# Nanobody design against a putative pterin-4-alpha-carbinolamine dehydratase

Target, a putative pterin-4-alpha-carbinolamine dehydratase from Actinomycetota: MHHFNSGWFNVNVTSVGEEENGGGTTLAGWAEDAAGLHRDFQFSDFTTAWRFMGLVATAAERTDHHPDWSNSYNQVSITLISHDVGKVTGRDRRLAALIDEIHHTVSVEDR

Starting nanobody, numbered sequentially along the chain: QVQLQESGGGLVQAGSSLRLACAATGSIESFDEVGWYRQAPGKQRGMVAIILPFGWLGYADSVKGRFTISRDNAKNTVYLQMNSLKPEDTATYYCHAWALRDIDGEIRLYQYWGQGTQVTVSS

Folding the sequences together gives this model.
């Protein structure tokens, strides 16, 4: 098993989504500071940005953990922090990884 | 468990209409995105039309105004109505879905593809 996937066997390709496994398994692209985990995303157009946001919103509802985020046309800015404890926790890191997986999948399919 | 099966493709003349259907063995309400992709020879597979959470619909620019995606939960089927077909619409059309599923307490993104149905539009 030599895919980049973490402890989950991820759908990563078109047939069963090979390559998708906890996208950003190292959380590359996220910057951590006292205010949280931060990442900005850019897409080709608003439709693609909104598709990404719709999937992230669904993930947030199912994990009961929601980002602080904003959208301007084709850009989405996301901050993750556990407001109940005022710091980054495992919940934030798990949602970040899932957001990265969604981002990767949306970006591949949008080409 | 989950399987997607397309039907409704064929050979038609430009200007004609076709309706593709994608039957699912699981409930289509359990999908967080469902839709249609297509791939012409020598090209990458591209999005055609999708249904996102909360009823939002997305269409590729090349098909806006001509194609309509819908679903019928009672028949567990997703449809693509294709009007004013052009030779450029010639491709294999694939049903596609994503689902965020909770497996053993972990939420993961799963991707499902149908086998494809051929649409050929002659001039």
């Amino acid at each position: 098993m030599h895919h980049f996937n973490s402890g989950w066997f991820n759908v990563n390709v078109t047939s069963v989504g090979e390559e998708e496994n906890g996208g950003g398994t190292t959380l590359a692209g996220w910057a951590e500071d006292a205010a949280g985990l931060h990442r900005d995303f850019q897409f080709s157009d608003f439709t693609t940005a909104w598709r990404f946001m719709g999937l992230v919103a669904t993930a947030a509802e199912r994990t009961d953990h929601h980002p602080d985020w904003s959208n301007s046309y084709n850009q989405v800015s996301i901050t993750l922090i556990s407001h109940d404890v005022g710091k980054v926790t495992g919940r934030d890191r798990r949602l970040a990884a899932l957001i990265d997986e969604i981002h990767h999948t949306v970006s591949v399919e949008d080409r | 468990q989950v399987q997607l099966q397309e039907s409704g493709g064929g050979l038609v003349q430009a200007g004609s209409s076709l309706r593709l259907a994608c039957a699912a063995t699981g409930s289509i309400e359990s999908f967080d995105e469902v839709g249609w992709y297509r791939q012409a020879p020598g090209k990458q597979r591209g999005m055609v039309a999708i249904i996102l959470p909360f009823g939002w619909l997305g269409y590729a620019d090349s098909v806006k105004g001509r194609f309509t995606i819908s679903r019928d939960n009672a028949k567990n089927t997703v449809y693509l109505q294709m009007n004013s077909l052009k030779p450029e619409d010639t491709a294999t059309y694939y049903c596609h879905a994503w689902a965020l599923r909770d497996i053993d307490g972990e939420i993961r993104l799963y991707q499902y593809w149908g086998q494809g149905t051929q649409v050929t539009v002659s001039s």

All structures and binding effects here are computed estimates that only experiments could confirm.

## CDR3 position 108 and accompanying swaps

If the binder is given R108S, it will likely bind about as well as the starting design, which remains the reference. Arg108 in CDR3 lies against the target's Trp8, while the small, polar serine hydrogen-bonds to the target's Glu101. As the pose shifts, binder Leu109 gains contacts and Leu100 and Ile107 lose some, so the changes may cancel.

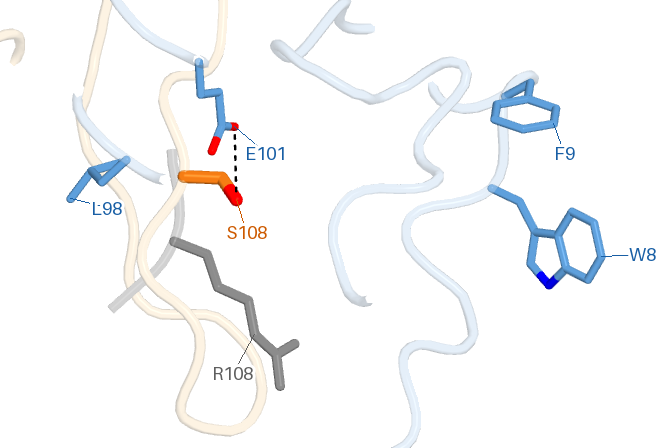
R108S near target Trp8, Phe9, Leu98 and Glu101, with the old side chain gray, the new one orange and target residues blue. Dashes in these pictures mark polar contacts in a single prediction; the description keeps to bonds found in a majority of the models.

With F54Y/R108G in place, predicted binding falls, and the pair is dropped. Phe54 in CDR2 had rested on the target's Ala57. Tyrosine adds a hydroxyl at that nonpolar contact, and glycine makes CDR3 more flexible. Either could hurt, but the variant has no reliable pose to show which.

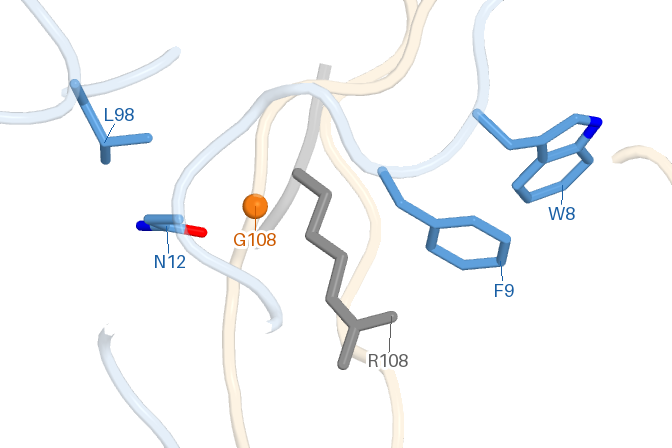
R108G near target Trp8, Phe9, Asn12 and Leu98.

The E33A/R108L variant's modelled grip is no tighter or looser than before, so the reference stays. Glu33 in CDR1 forms a salt bridge with the target's Arg51, whereas alanine only grazes target Leu55. Leu108 finds no lasting partner. Binder Gln111 picks up the target's Thr105, and the salt bridge appears dispensable in this shifted pose.

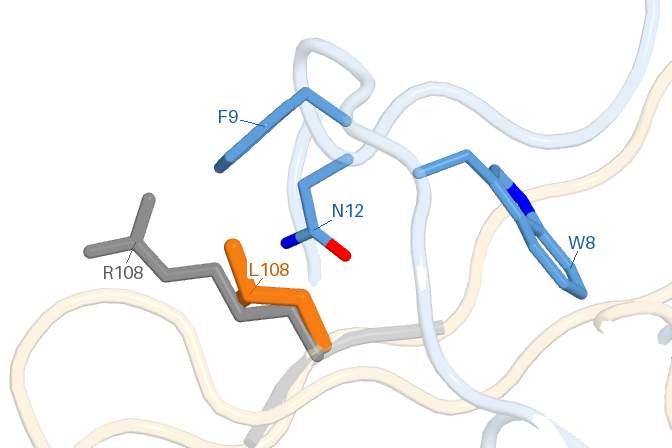
R108L near target Trp8, Phe9 and Asn12.

In this model, I107M/R108V appears to leave the binder no better or worse at binding, and it is not kept. Ile107 in CDR3 touches the target's Arg62 and Thr63. Methionine, also hydrophobic but longer, keeps Arg62 and trades Thr63 for Leu98. Val108 makes no stable contact, again suggesting that the Trp8 contact matters little.

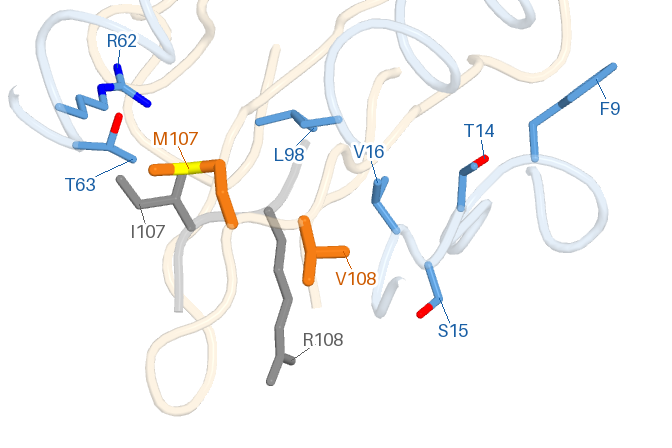
I107M/R108V near target Phe9, Arg62, Thr63 and Leu98.

With I107T/R108L, the binder's computed hold loosens, and the pair is set aside. No dependable pose emerges. Since R108L was tolerated alongside E33A, suspicion falls on threonine, which is smaller and more polar than the isoleucine that lay against target Arg62 and Thr63. Neither swap is tested alone, however.

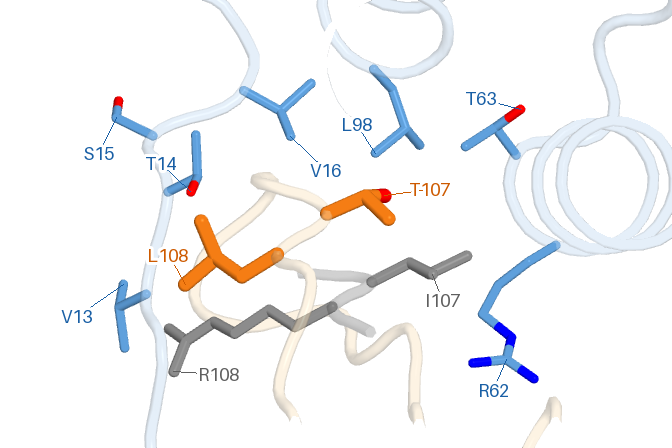
I107T/R108L near target Arg62, Thr63 and Leu98.

## CDR2 and CDR3 along the target's Thr47–Thr63 stretch

The model says L52Y/L100V greatly weakens the interface, so neither swap is carried forward. Leu52 in CDR2 had leaned on the target's Arg51. Leu100 in CDR3 had fitted against target Thr58, Ala59 and Leu98, with a backbone hydrogen bond to Arg62. Tyrosine may be too bulky or valine too short, but without a trustworthy pose these remain guesses.

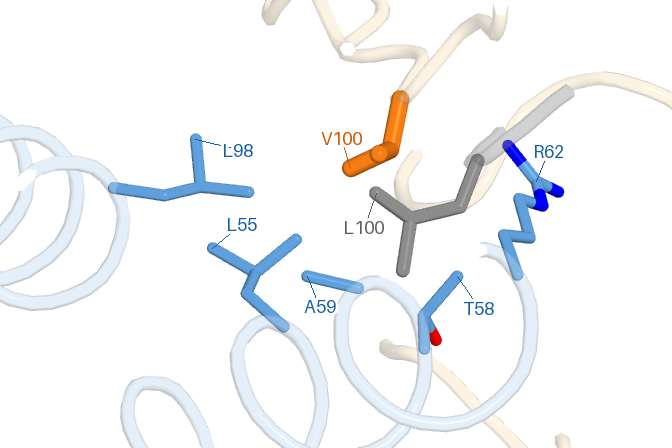
L100V near target Leu55, Thr58, Ala59, Arg62 and Leu98.

Given L52V/E106P, the binder will likely bind no differently, and the reference stands. Valine preserves Leu52's contact with the target's Arg51, so a smaller aliphatic group seems sufficient. CDR3 position 106 has no persistent target contact as glutamate or proline. Binder Leu109 gains a backbone hydrogen bond to target Glu101, without evident benefit.

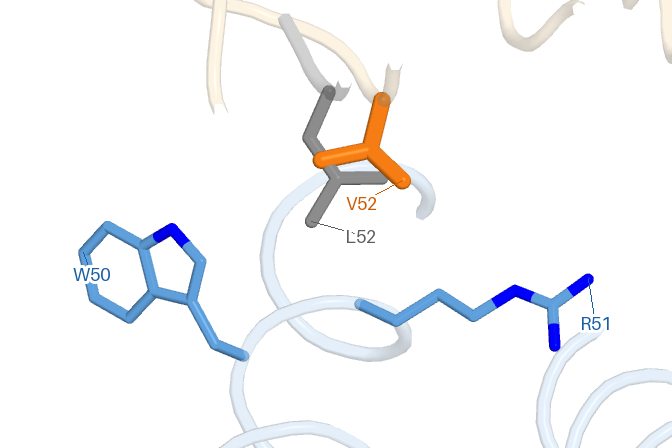
L52V near target Trp50 and Arg51.

With W56T/R108L in place, predicted binding drops, and this round is discarded. Trp56 in CDR2 had covered the target's Thr47 and Trp50, and Arg108 had touched target Trp8. Both swaps shrink a large side chain, but the pose is too uncertain to locate the damage.

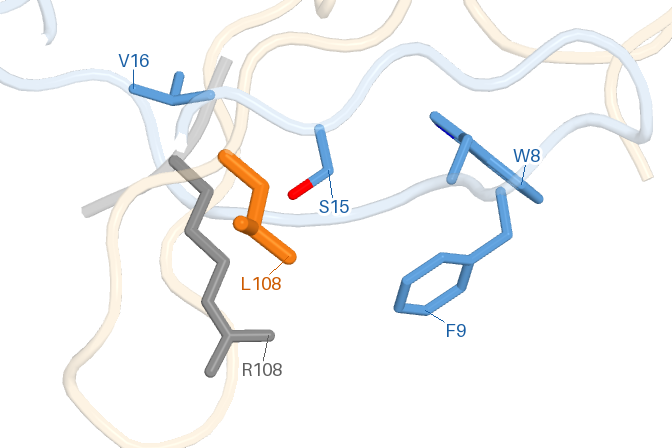
R108L near target Trp8, Phe9, Ser15 and Val16.

With W56T alone, the modelled grip is about the same as the reference's, and the swap is not adopted. Threonine still touches the target's Trp50 but loses Thr47. The large ring is apparently unnecessary, so the preceding loss probably reflects R108L or the combination.

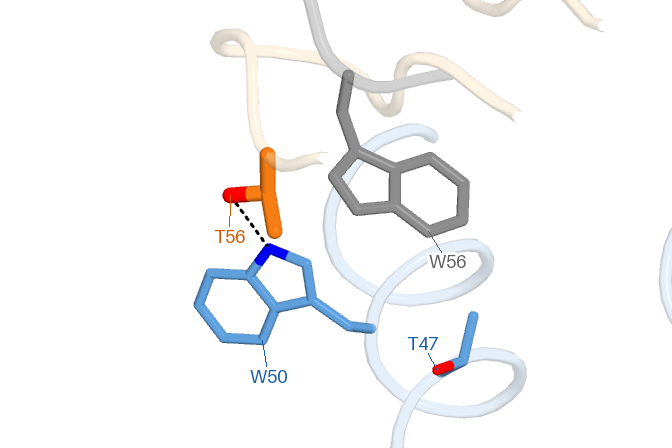
W56T near target Thr47 and Trp50.

## CDR3 positions 109 and 110

In this model, L109Y/Y110V appears to leave the binder better at binding, and it becomes the reference. Leu109 had contacted the target's Glu101, Ile102 and Thr105. Tyrosine keeps Ile102 and reaches Leu55, both touching it and hydrogen-bonding to its backbone. Val110 gives up Tyr110's contact with target Val11.

In the shifted pose, binder Tyr37 hydrogen-bonds to target Glu109 and binder Trp98 meets target Ile102, while binder Leu100 loses its bond to Arg62 and its contact with the target's Leu98. Tyr109's longer reach is a plausible cause of the gain, though its effect is not isolated.

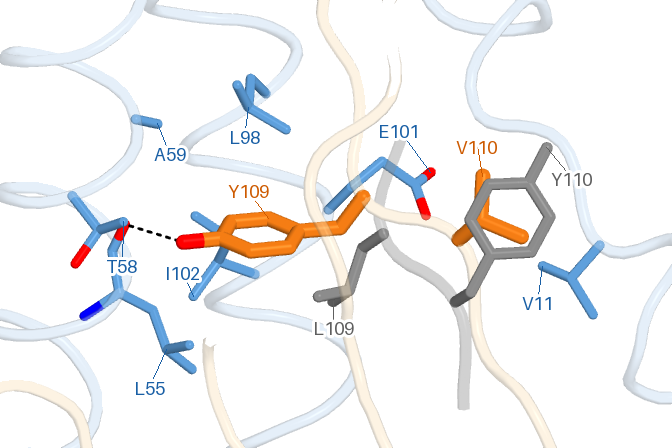
L109Y/Y110V near target Val11, Leu55, Glu101 and Ile102.

## CDR2 beside the target's Trp50 and Arg51

With L52T/D102S, the computed hold loosens, and the reference is retained. Threonine loses Leu52's contact with the target's Arg51, which similarly sized valine had kept, hinting that this spot prefers a nonpolar group. In CDR3, serine also removes Asp102's negative charge and its faint contact with target Arg62, and binder Ile107 slips off that arginine. Either swap could be responsible.

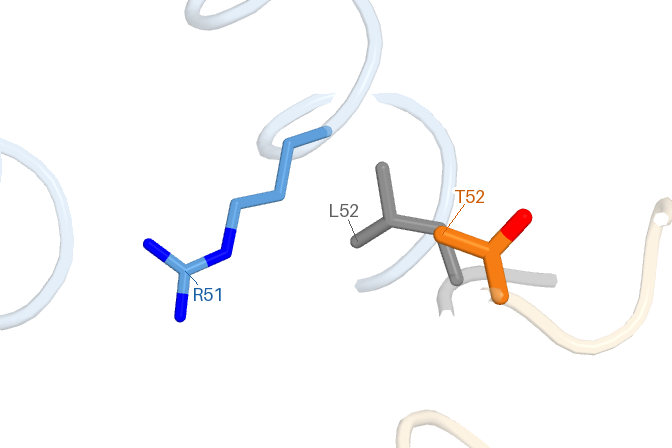
L52T beside target Arg51.

The model says W56Q/G58V strengthens the interface, and both CDR2 swaps join the reference. Trp56, by now lying against the target's Phe46 and Trp50, gives way to a glutamine that hydrogen-bonds to Trp50. Gly58 had only brushed target Thr47, and valine supplies a side chain to rest on it. Binder Phe54 also settles against target Gly54 and Ala57. The gain may come from any of these changes.

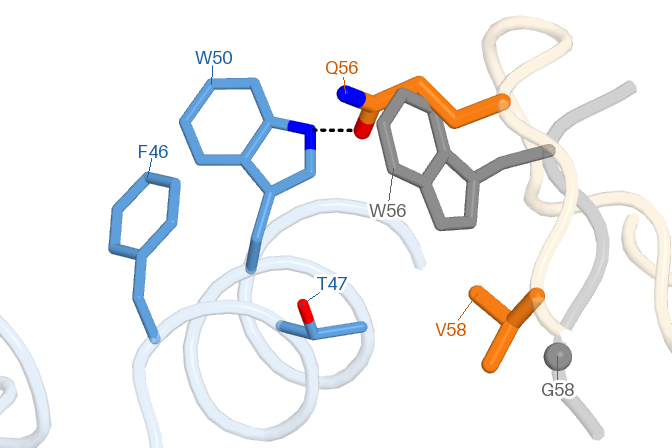
W56Q/G58V near target Phe46, Thr47 and Trp50.

If the binder is given L52Y/Y109T, it will likely bind far worse, so the pair is dropped. Tyr52 makes only glancing contact with the target's Arg51 and Leu55, and neighboring binder Pro53 and Phe54 lose contact with target Gly54. Thr109 hydrogen-bonds to target Glu101 but abandons Leu55 and Ile102. Both rounds containing L52Y show large predicted losses, suggesting that its ring displaces CDR2, although lost packing at 109 may contribute.

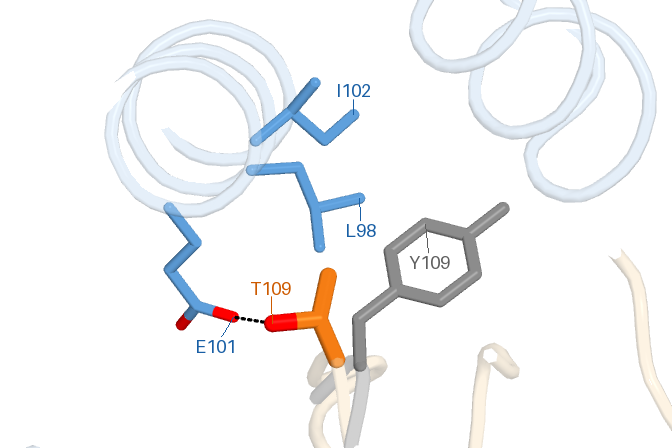
Y109T near target Leu98, Glu101 and Ile102, with the old binder laid onto the new pose.

## CDR1

With D32Q in place, predicted binding rises, and this variant becomes the reference. Asp32 began in a salt bridge with the target's Arg62 but by this round rests on target Thr58. Glutamine keeps that contact, and binder Tyr109 gains a hydrogen bond to Thr58 as the pose adjusts. This swap earns the credit alone, perhaps because a neutral amide suits the site better than an unpaired charge.

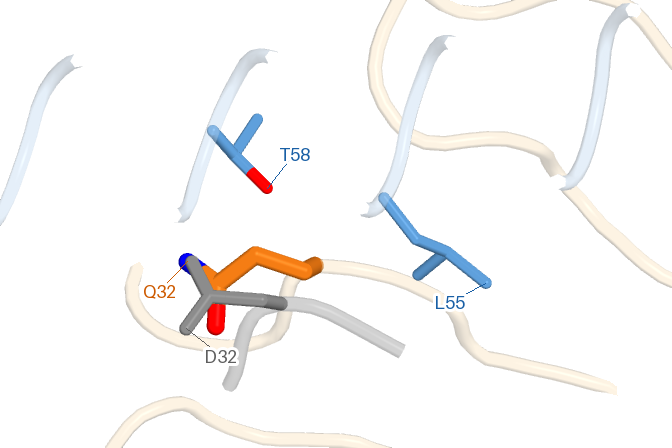
D32Q near target Leu55 and Thr58.

The E29S variant's modelled grip is no tighter or looser than before, and Glu29 stays. Neither glutamate nor serine holds a contact with the target, which probably explains why removing this charge matters little.

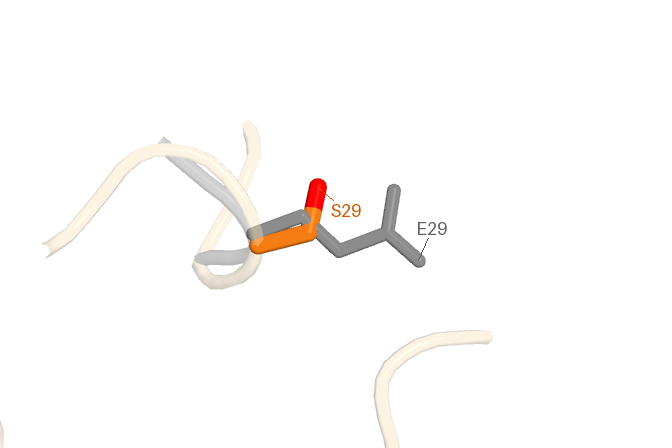
E29S, with the old binder laid onto the new pose and no target residue close enough to be drawn.

## CDR3 against the target's Leu98–Thr105 stretch

In this model, W98L/Y109L appears to improve binding, and both swaps are kept. At binder position 98, leucine retains tryptophan's contacts with the target's Leu55 and Thr105 but releases Ile102. Restored Leu109 gives up tyrosine's hydrogen bonds to target Leu55 and Thr58, lies against Ile102 and Thr105, and bonds through its backbone to Glu101.

Binder Leu100 and Ile107 now both reach the target's Leu98, so smaller side chains may let CDR3 seat more closely. Tyrosine and leucine have each featured in a predicted gain at 109, suggesting that the better choice depends on the surrounding residues.

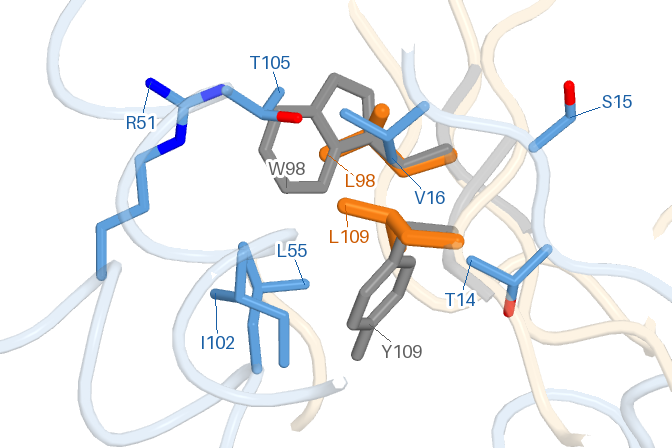
W98L/Y109L near target Arg51, Leu55, Ile102 and Thr105, with the old binder laid onto the new pose.

## The resulting interface

The best design overall carries D32Q/W56Q/G58V/W98L/Y110V. It is predicted to bind far better than the start, and its interface is modelled with confidence.

Final nanobody: QVQLQESGGGLVQAGSSLRLACAATGSIESFQEVGWYRQAPGKQRGMVAIILPFGQLVYADSVKGRFTISRDNAKNTVYLQMNSLKPEDTATYYCHALALRDIDGEIRLVQYWGQGTQVTVSS

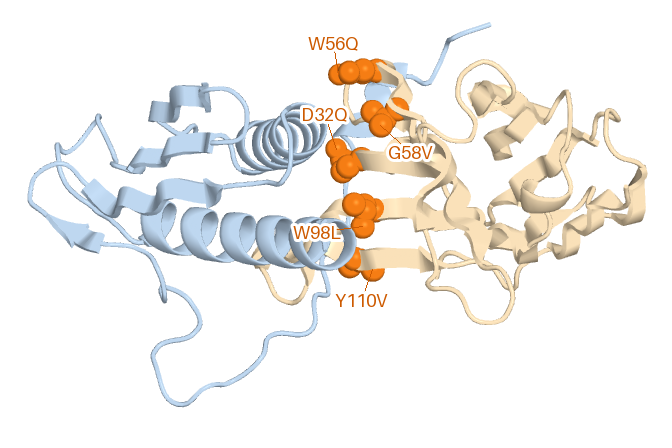
The whole final complex, with the target pale blue, the binder pale orange and side chains that differ from the start as orange spheres.

The predictions favor aliphatic CDR3 side chains against the target's helices. Binder Leu98 and Leu109 cover target Leu55, Ile102 and Thr105, while binder Leu100 and Ile107 cover Thr58, Ala59, Arg62, Thr63 and the target's Leu98. Methionine appears acceptable at 107.

In CDR2, they favor a compact nonpolar residue at 52 against target Arg51, with Pro53 and Phe54 lying over target Gly54 and Ala57. Gln56 and Val58 together suit the target's Trp50 and Thr47. In CDR1, neutral Gln32 is preferred to aspartate beside target Thr58, the only gain traced to a single swap.

Further polar contacts join binder Glu33, Tyr37 and Arg108 to target Arg51, Glu109 and Glu101, respectively, although Glu33 and Arg108 seemed replaceable in earlier poses. Binder positions 29 and 106 appear to contribute little.

The predictions argue most strongly against tyrosine at 52. They also caution against threonine at 52, 107 or 109, valine at 100, and the pairs F54Y/R108G and W56T/R108L, though all of these warnings rest on paired swaps.